# Minibinder variants against a glyoxalase family protein

The site on this Bacillaceae glyoxalase family protein posed a problem of mixed chemistry. Its strands and loops set hydrophobic side chains among threonines and charged groups, so a binder had to cover nonpolar surface without leaving polar atoms buried and unpaired. All structures and outcomes here were computed rather than measured, and real binding may differ.

Target sequence: MYKPGFTLWYSVSDLERTLSFYTDQLGFEVDSYDKENGMASVHTNTKDCFIGFSESEQVVPSTAAAVIEVEDIDVAVKELREKGITFNGEVTTIPGYAKLITFKDPDGHNFELSQVLMVS

Starting binder, a helical design of 66 residues: STPVANRFAELGDLVAEAIAKGEFTEAARQRFIGMALEIMGLSPDNPDDAFLAERIVNTLYDIATR

Computed backbone of the complex, before any changes:
Amino acid sequence: MYKPGFTLWYSVSDLERTLSFYTDQLGFEVDSYDKENGMASVHTNTKDCFIGFSESEQVVPSTAAAVIEVEDIDVAVKELREKGITFNGEVTTIPGYAKLITFKDPDGHNFELSQVLMVS
Amino acid sequence: STPVANRFAELGDLVAEAIAKGEFTEAARQRFIGMALEIMGLSPDNPDDAFLAERIVNTLYDIATR
């Protein structure tokens, strides 16, 4: 029925600002950039999974959250802060289970980094 | 570990227990979200804090059901 992968699609108010955030700060690579039609997308670190953007004058932040698992959240947060990302407070540690922290893109779309601590 | 960390570990255990007993209802999930807010000393009226508390509980659910 379904092919592998997915695309998260966001409305954004400033396409160049958005691309800078997702590439320069988050470290994803451009997939497409159609400035004439106000559309762009980036590759994620996962095959066939993309984040797409359409430029709009009226942006309502999504109530959905993109969750990105990381190998070491303390290292990831340190590196992303150095690139200018502002997180919502400090990493929350749930011993034996997980560490997590949230942040927003420039239009207020929610993201979470998580590190699973549970031993399988 | 800190007192906050211990309270979060207890929350994780409660979530896992509720799942194992078939008691992780929407009402239970809302109670766990309230507990997460309380542990952090945060208000449900702040949408970022409410979002974080929900993410904590849903992450614990996701881990317990993998």

Each trial made one mutation in the reference, the best binder up to that point, and was compared with it.

## Trial 1: I56->M

Carrying I56->M, the binder was predicted to attach about as firmly as before. On helix 3, methionine lay against target T92, I94 and L100, just as isoleucine had. A flexible hydrophobic chain of similar size apparently did the same job, and I56 stayed.

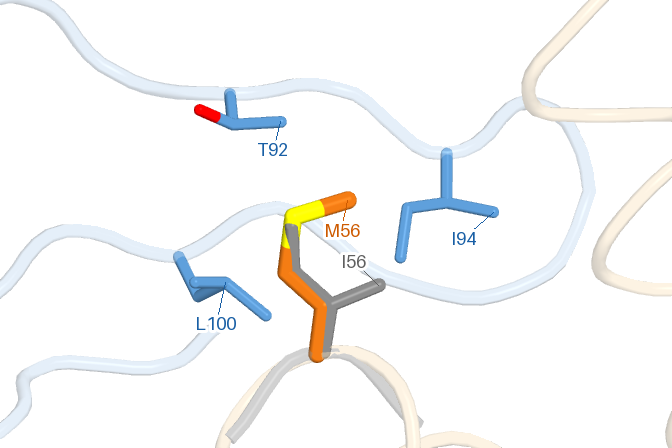
I56->M beside target T92, I94 and L100, with the old side chain gray, the new one orange and target residues blue. Throughout, dashed lines are the polar contacts of just the one model drawn; the text goes by what most predictions agree on, which may be fewer bonds.

## Trial 2: R66->K

The model suggested that R66->K left affinity about where it was. The binder's terminal arginine only grazed target E69 and V116, and lysine found no lasting partner, so there was probably little to lose. R66 was retained.

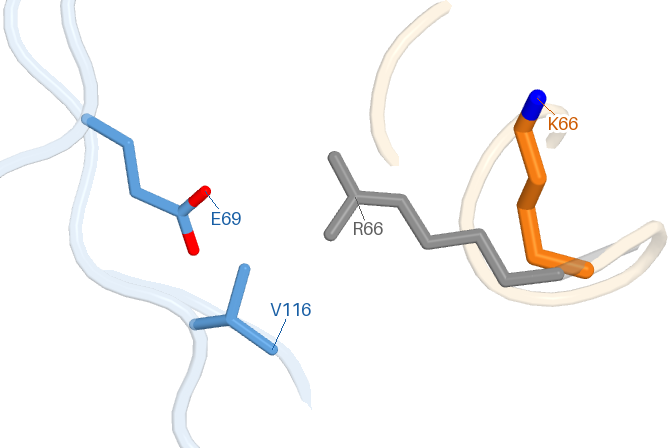
R66->K with target E69 and V116.

## Trial 3: I56->F

In this model, I56->F appeared to make binding worse. Isoleucine had rested on target T92, I94 and L100, but phenylalanine could not be placed reliably. Since methionine was tolerated, the rigid ring may have been too bulky. The mutation was dropped.

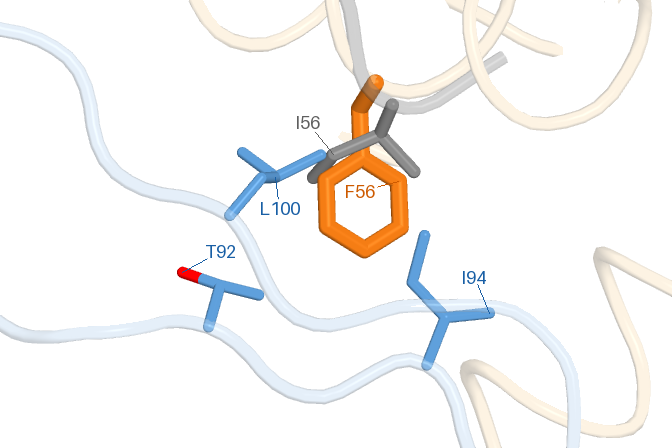
I56->F with target T92, I94 and L100.

## Trial 4: L60->F

For L60->F, predicted binding deteriorated relative to the reference. Leucine on helix 3 had covered target I94 and Y97. The variant's geometry was uncertain, leaving crowding by the ring only a possible explanation. L60 stayed.

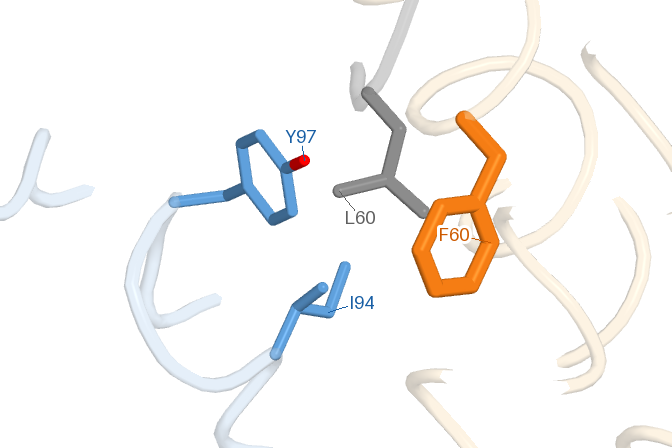
L60->F with target I94 and Y97.

## Trial 5: L52->V

L52->V made no clear difference to computed complex formation. Leucine on helix 3 brushed target T92, L100 and T102, while the shorter valine brushed only L100 and T102. Neither seemed to contribute much packing, and the reference stood.

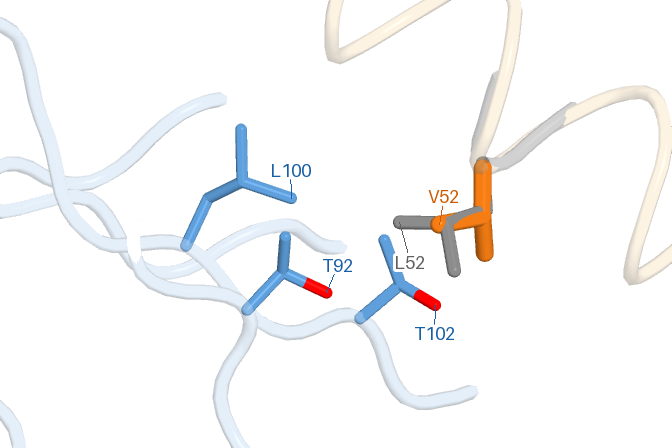
L52->V with target T92, L100 and T102.

## Trial 6: G12->W

With G12->W, the binder was expected to attach less firmly. Glycine on helix 1 lay just within reach of target Y97, and the tryptophan variant gave no trustworthy arrangement. There may have been too little room for an indole. G12 was kept.

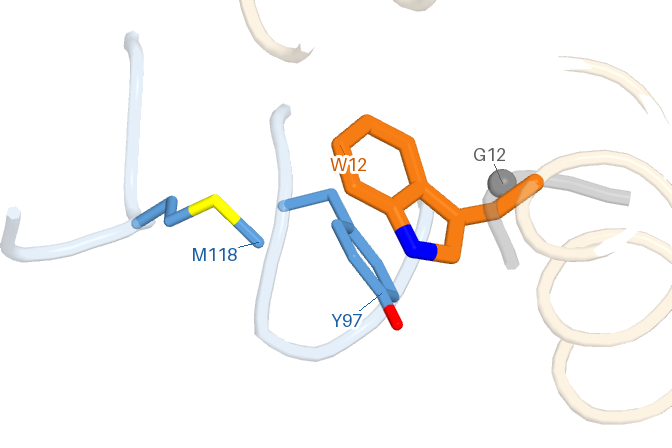
G12->W with target Y97 and M118.

## Trial 7: L52->R

The model suggested that L52->R raised affinity. Where leucine had skimmed the target's strands, arginine lay against target N88 and hydrogen-bonded to its backbone. Its length and donor groups probably let it engage a loop that leucine and valine could not. This variant became the reference.

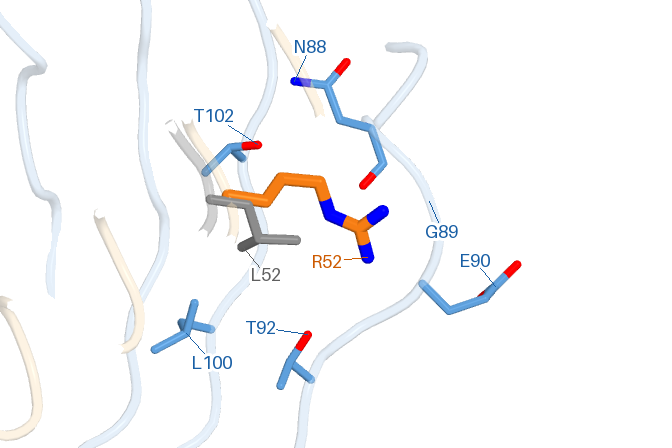
L52->R with target N88, G89, E90, T92, L100 and T102.

## Trial 8: G12->W

Modelled alongside R52, G12->W appeared to make binding far worse. In this reference, the glycine backbone hydrogen-bonded to target Y97. Tryptophan both bonded to and leaned on Y97, but binder D13 and L60 lost their contacts with that tyrosine, and binder A9 left target P95. The large ring seemed to displace its neighbours' interactions, and it was not kept.

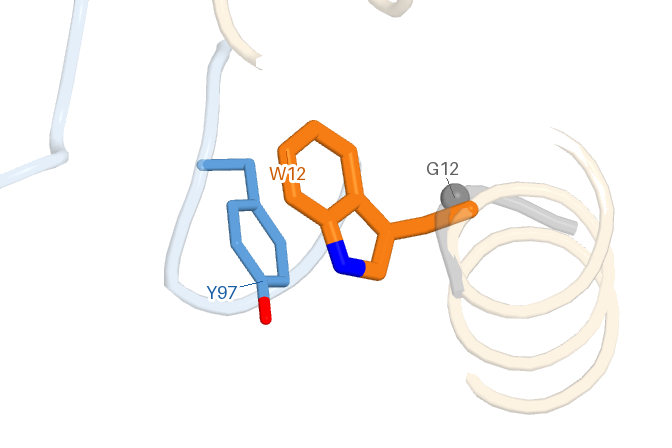
G12->W with target Y97.

## Trial 9: F8->I

For F8->I, computed binding fell below the reference. Phenylalanine on helix 1 had spanned target T92 and I94, whereas isoleucine reached only I94. Binder M40 took up T92, but binder D13 lost its hydrogen bond to target Y97. Branching close to the backbone may have shifted the helix. F8 was retained.

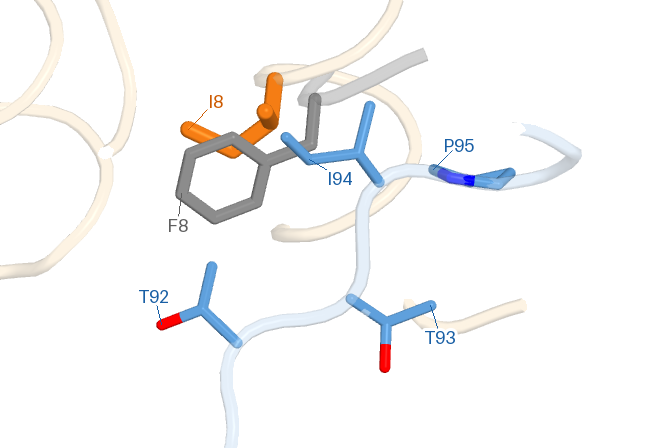
F8->I with target T92, T93, I94 and P95.

## Trial 10: I63->V

Carrying I63->V, the binder was predicted to attach more firmly. Valine on helix 3 kept target Y97 and added V116. Binder T59 gained a hydrogen bond to target E112, binder R66 a salt bridge to target E69, and binder R55 contact with target T102. Meanwhile, binder I56 left target I94 and T59 left target L100. The smaller side chain perhaps let the helix settle nearer its polar partners. V63 was carried forward.

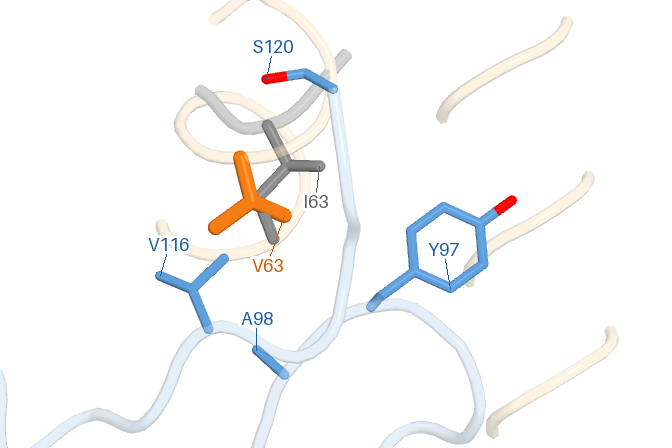
I63->V with target Y97, A98, V116 and S120.

## Trial 11: G12->A

The model suggested that G12->A left affinity far lower. Alanine pressed against target Y97 in place of glycine's backbone hydrogen bond. Binder A9 and V63 lost target P95 and V116, respectively, although binder D48 and R52 gained packing against target K104 and T102. As with tryptophan, a side chain here seemed to obstruct close approach, even a single methyl. G12 stayed.

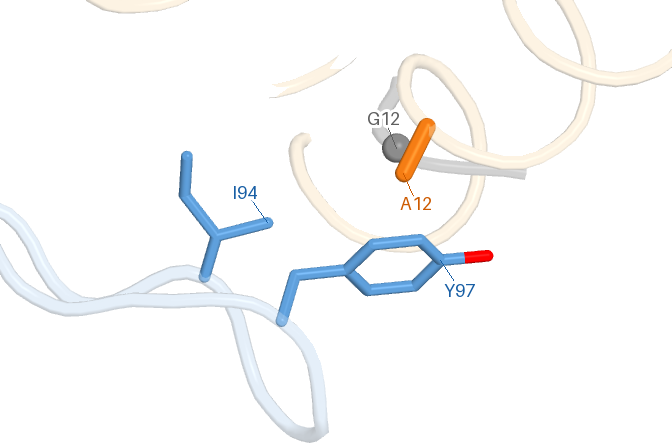
G12->A with target I94 and Y97.

## Trial 12: L60->S

In this model, L60->S appeared to weaken binding. Serine scarcely reached target I94 and Y97, which leucine had covered. Binder I56 regained I94, while binder R55 lost target T102. With phenylalanine also disfavored, the position seemed to suit a medium-sized aliphatic group, and L60 was kept.

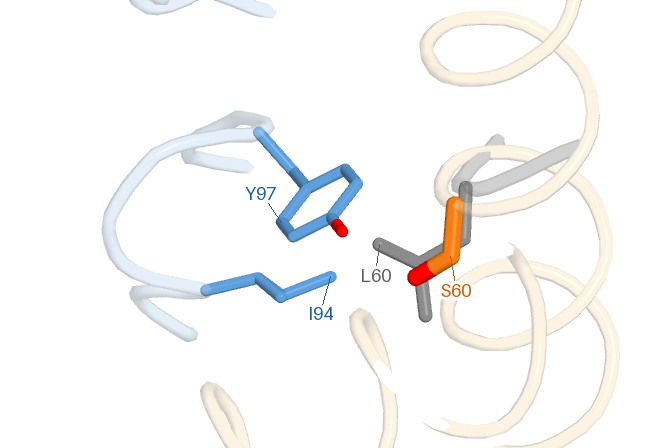
L60->S with target I94 and Y97.

## Trial 13: R66->Y

For R66->Y, predicted binding deteriorated. Tyrosine gave up the salt bridge to target E69 and made no stable contact, though binder D13 gained a backbone hydrogen bond to target Y97. Unlike in the lysine trial, arginine now had a charge pair to lose, which probably explained the cost. R66 remained.

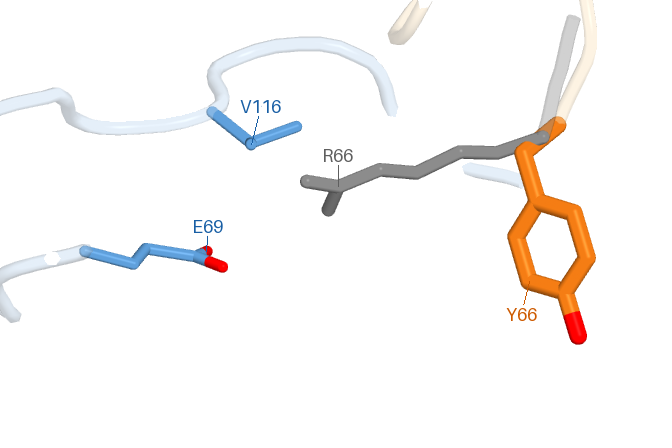
R66->Y with target E69 and V116.

## Trial 14: D48->E

D48->E had essentially no effect on modelled complex formation. Either acid on helix 3 formed a salt bridge with target K104, suggesting that charge mattered more than length. Binder R55 lost its packing against target E112 at no evident cost. D48 stayed.

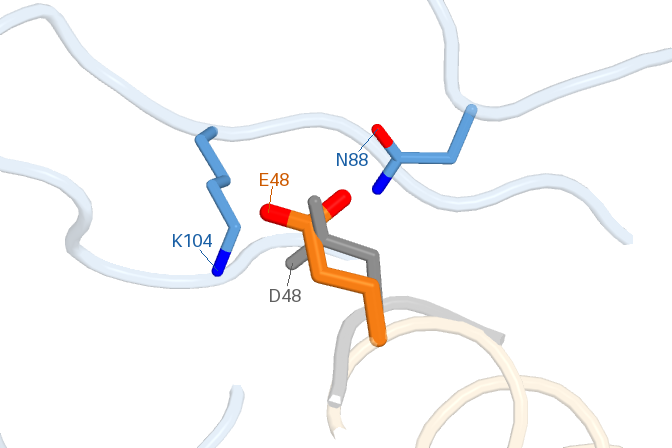
D48->E with target N88 and K104.

## Trial 15: A5->E

With A5->E, the binder was expected to hold the target more firmly. Glutamate on helix 1 preserved alanine's contact with target P95 and extended to T93. No salt bridge appeared, so the benefit may have come from the longer chain covering more surface. E5 joined the reference.

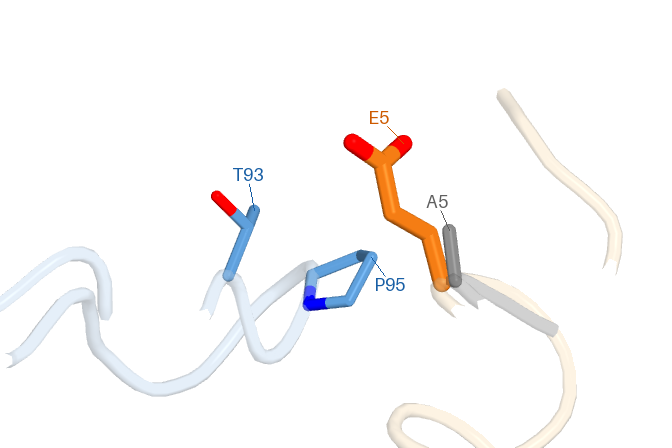
A5->E with target T93 and P95.

## Trial 16: R52->S

The model suggested that R52->S lowered affinity. Serine hydrogen-bonded to target T102 but surrendered arginine's hold on target N88. A contact in the reference between binder A16 and target Y97 also disappeared. A nearby polar bond seemed a poor substitute for reaching the loop, and R52 was kept.

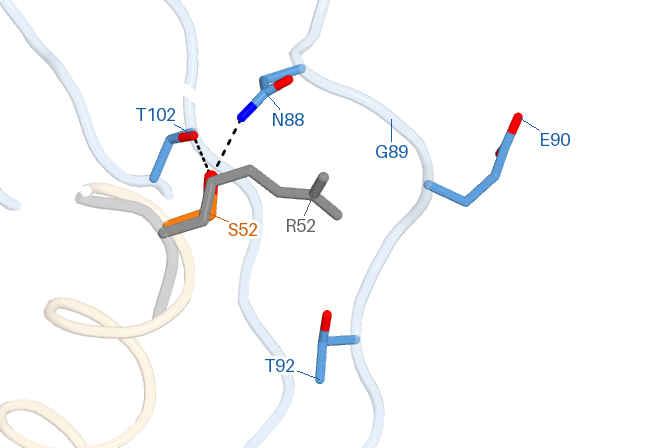
R52->S with target N88, G89, E90, T92 and T102.

## Trial 17: D48->W

In this model, D48->W appeared to make binding much worse. Tryptophan lay against target N88, F103 and K104, with a backbone hydrogen bond to N88, and binder R52 added bonds to target T92 and the E90 backbone. However, the K104 salt bridge vanished, as did binder A16's contact with target Y97. Since glutamate was tolerated, the lost charge plausibly outweighed the added contacts. D48 remained.

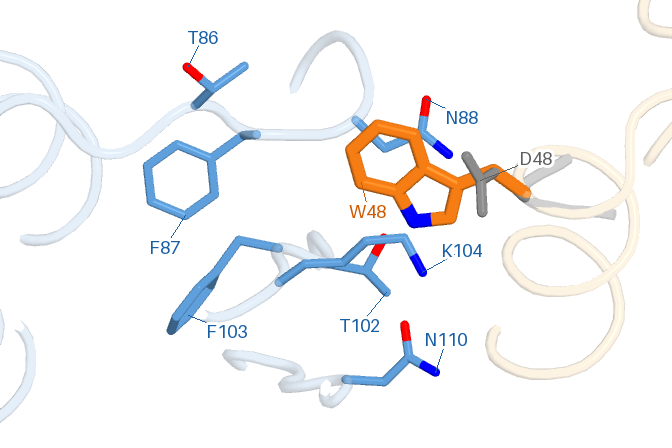
D48->W with target N88, F103, K104 and their neighbours.

## Trial 18: F8->L

For F8->L, predicted binding improved on the reference. Like isoleucine earlier, leucine kept target I94 and ceded target T92 to M40 on binder helix 2. This time binder A16 left target Y97, but binder D13 lost no hydrogen bond. Leucine, branching farther from the backbone, may have suited the helix better, although the two trials used different references. L8 was carried forward.

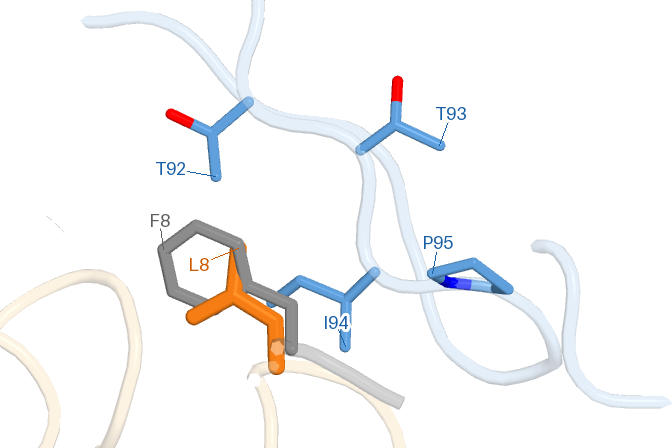
F8->L with target T92, T93, I94 and P95.

## Trial 19: R55->A

R55->A brought a gain in computed complex formation. Arginine on helix 3 had lain across target T102 and E112, forming a salt bridge with the latter, while alanine only grazed these and target L100. Binder D48 gained packing against target N88 and K104, and binder F51 against target F111. Removing bulk may have let these neighbours sit closer, repaying the lost charge pair. A55 was adopted.

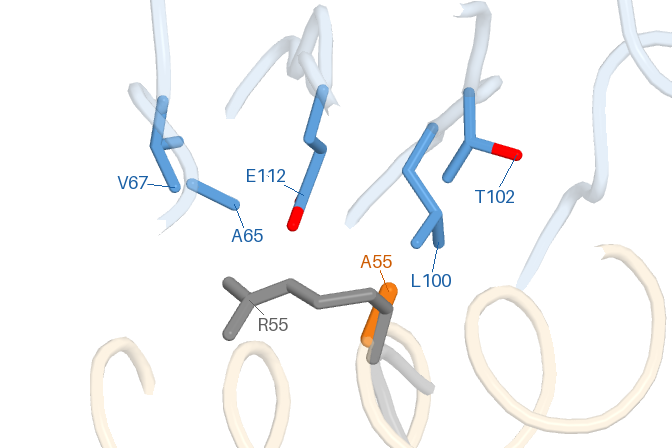
R55->A with target A65, V67, L100, T102 and E112.

## A5->E + F8->L + L52->R + R55->A + I63->V

The best design of the series combined these mutations. It was predicted to bind far better than the starting binder, and its interface was modelled with confidence.

Final binder sequence: STPVENRLAELGDLVAEAIAKGEFTEAARQRFIGMALEIMGLSPDNPDDAFRAEAIVNTLYDVATR

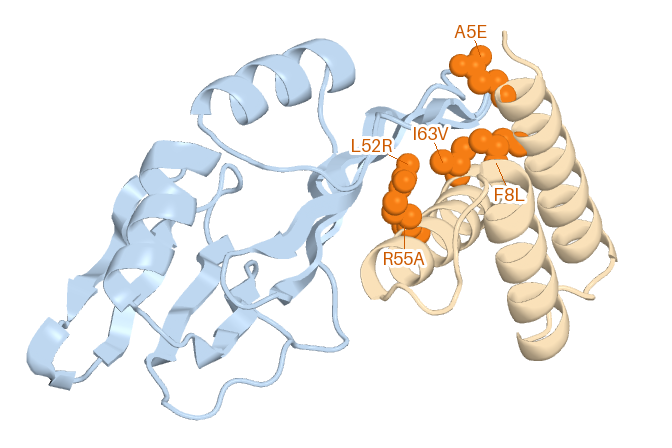
The whole final complex, with the target pale blue, the binder pale orange and side chains that differ from the start as orange spheres.

## What the predictions favored

The predictions favored moderate aliphatic side chains over target T92, I94, Y97, L100 and V116: leucine at binder positions 8 and 60, isoleucine or methionine at 56, and valine at 63. On helix 1, they strongly favored G12, which joined binder D13 in hydrogen bonding to target Y97, and they preferred E5 to alanine beside target T93 and P95.

Around this patch, they favored an acid at binder position 48 for target K104, arginine at 52 for the target N88 backbone, arginine at 66 once it could reach target E69, and a small alanine at 55. Binder A9, M40, F51 and T59 also carried the interface but, like D13, were never varied.

The choices to avoid were alanine or tryptophan at binder position 12, phenylalanine at 56 or 60, isoleucine at 8, serine at 52 or 60, and aromatic rings in place of the paired charges at 48 and 66. In these models, a side chain's own contacts were an incomplete guide, and its value often seemed to depend on letting the neighbouring residues stay close to the target.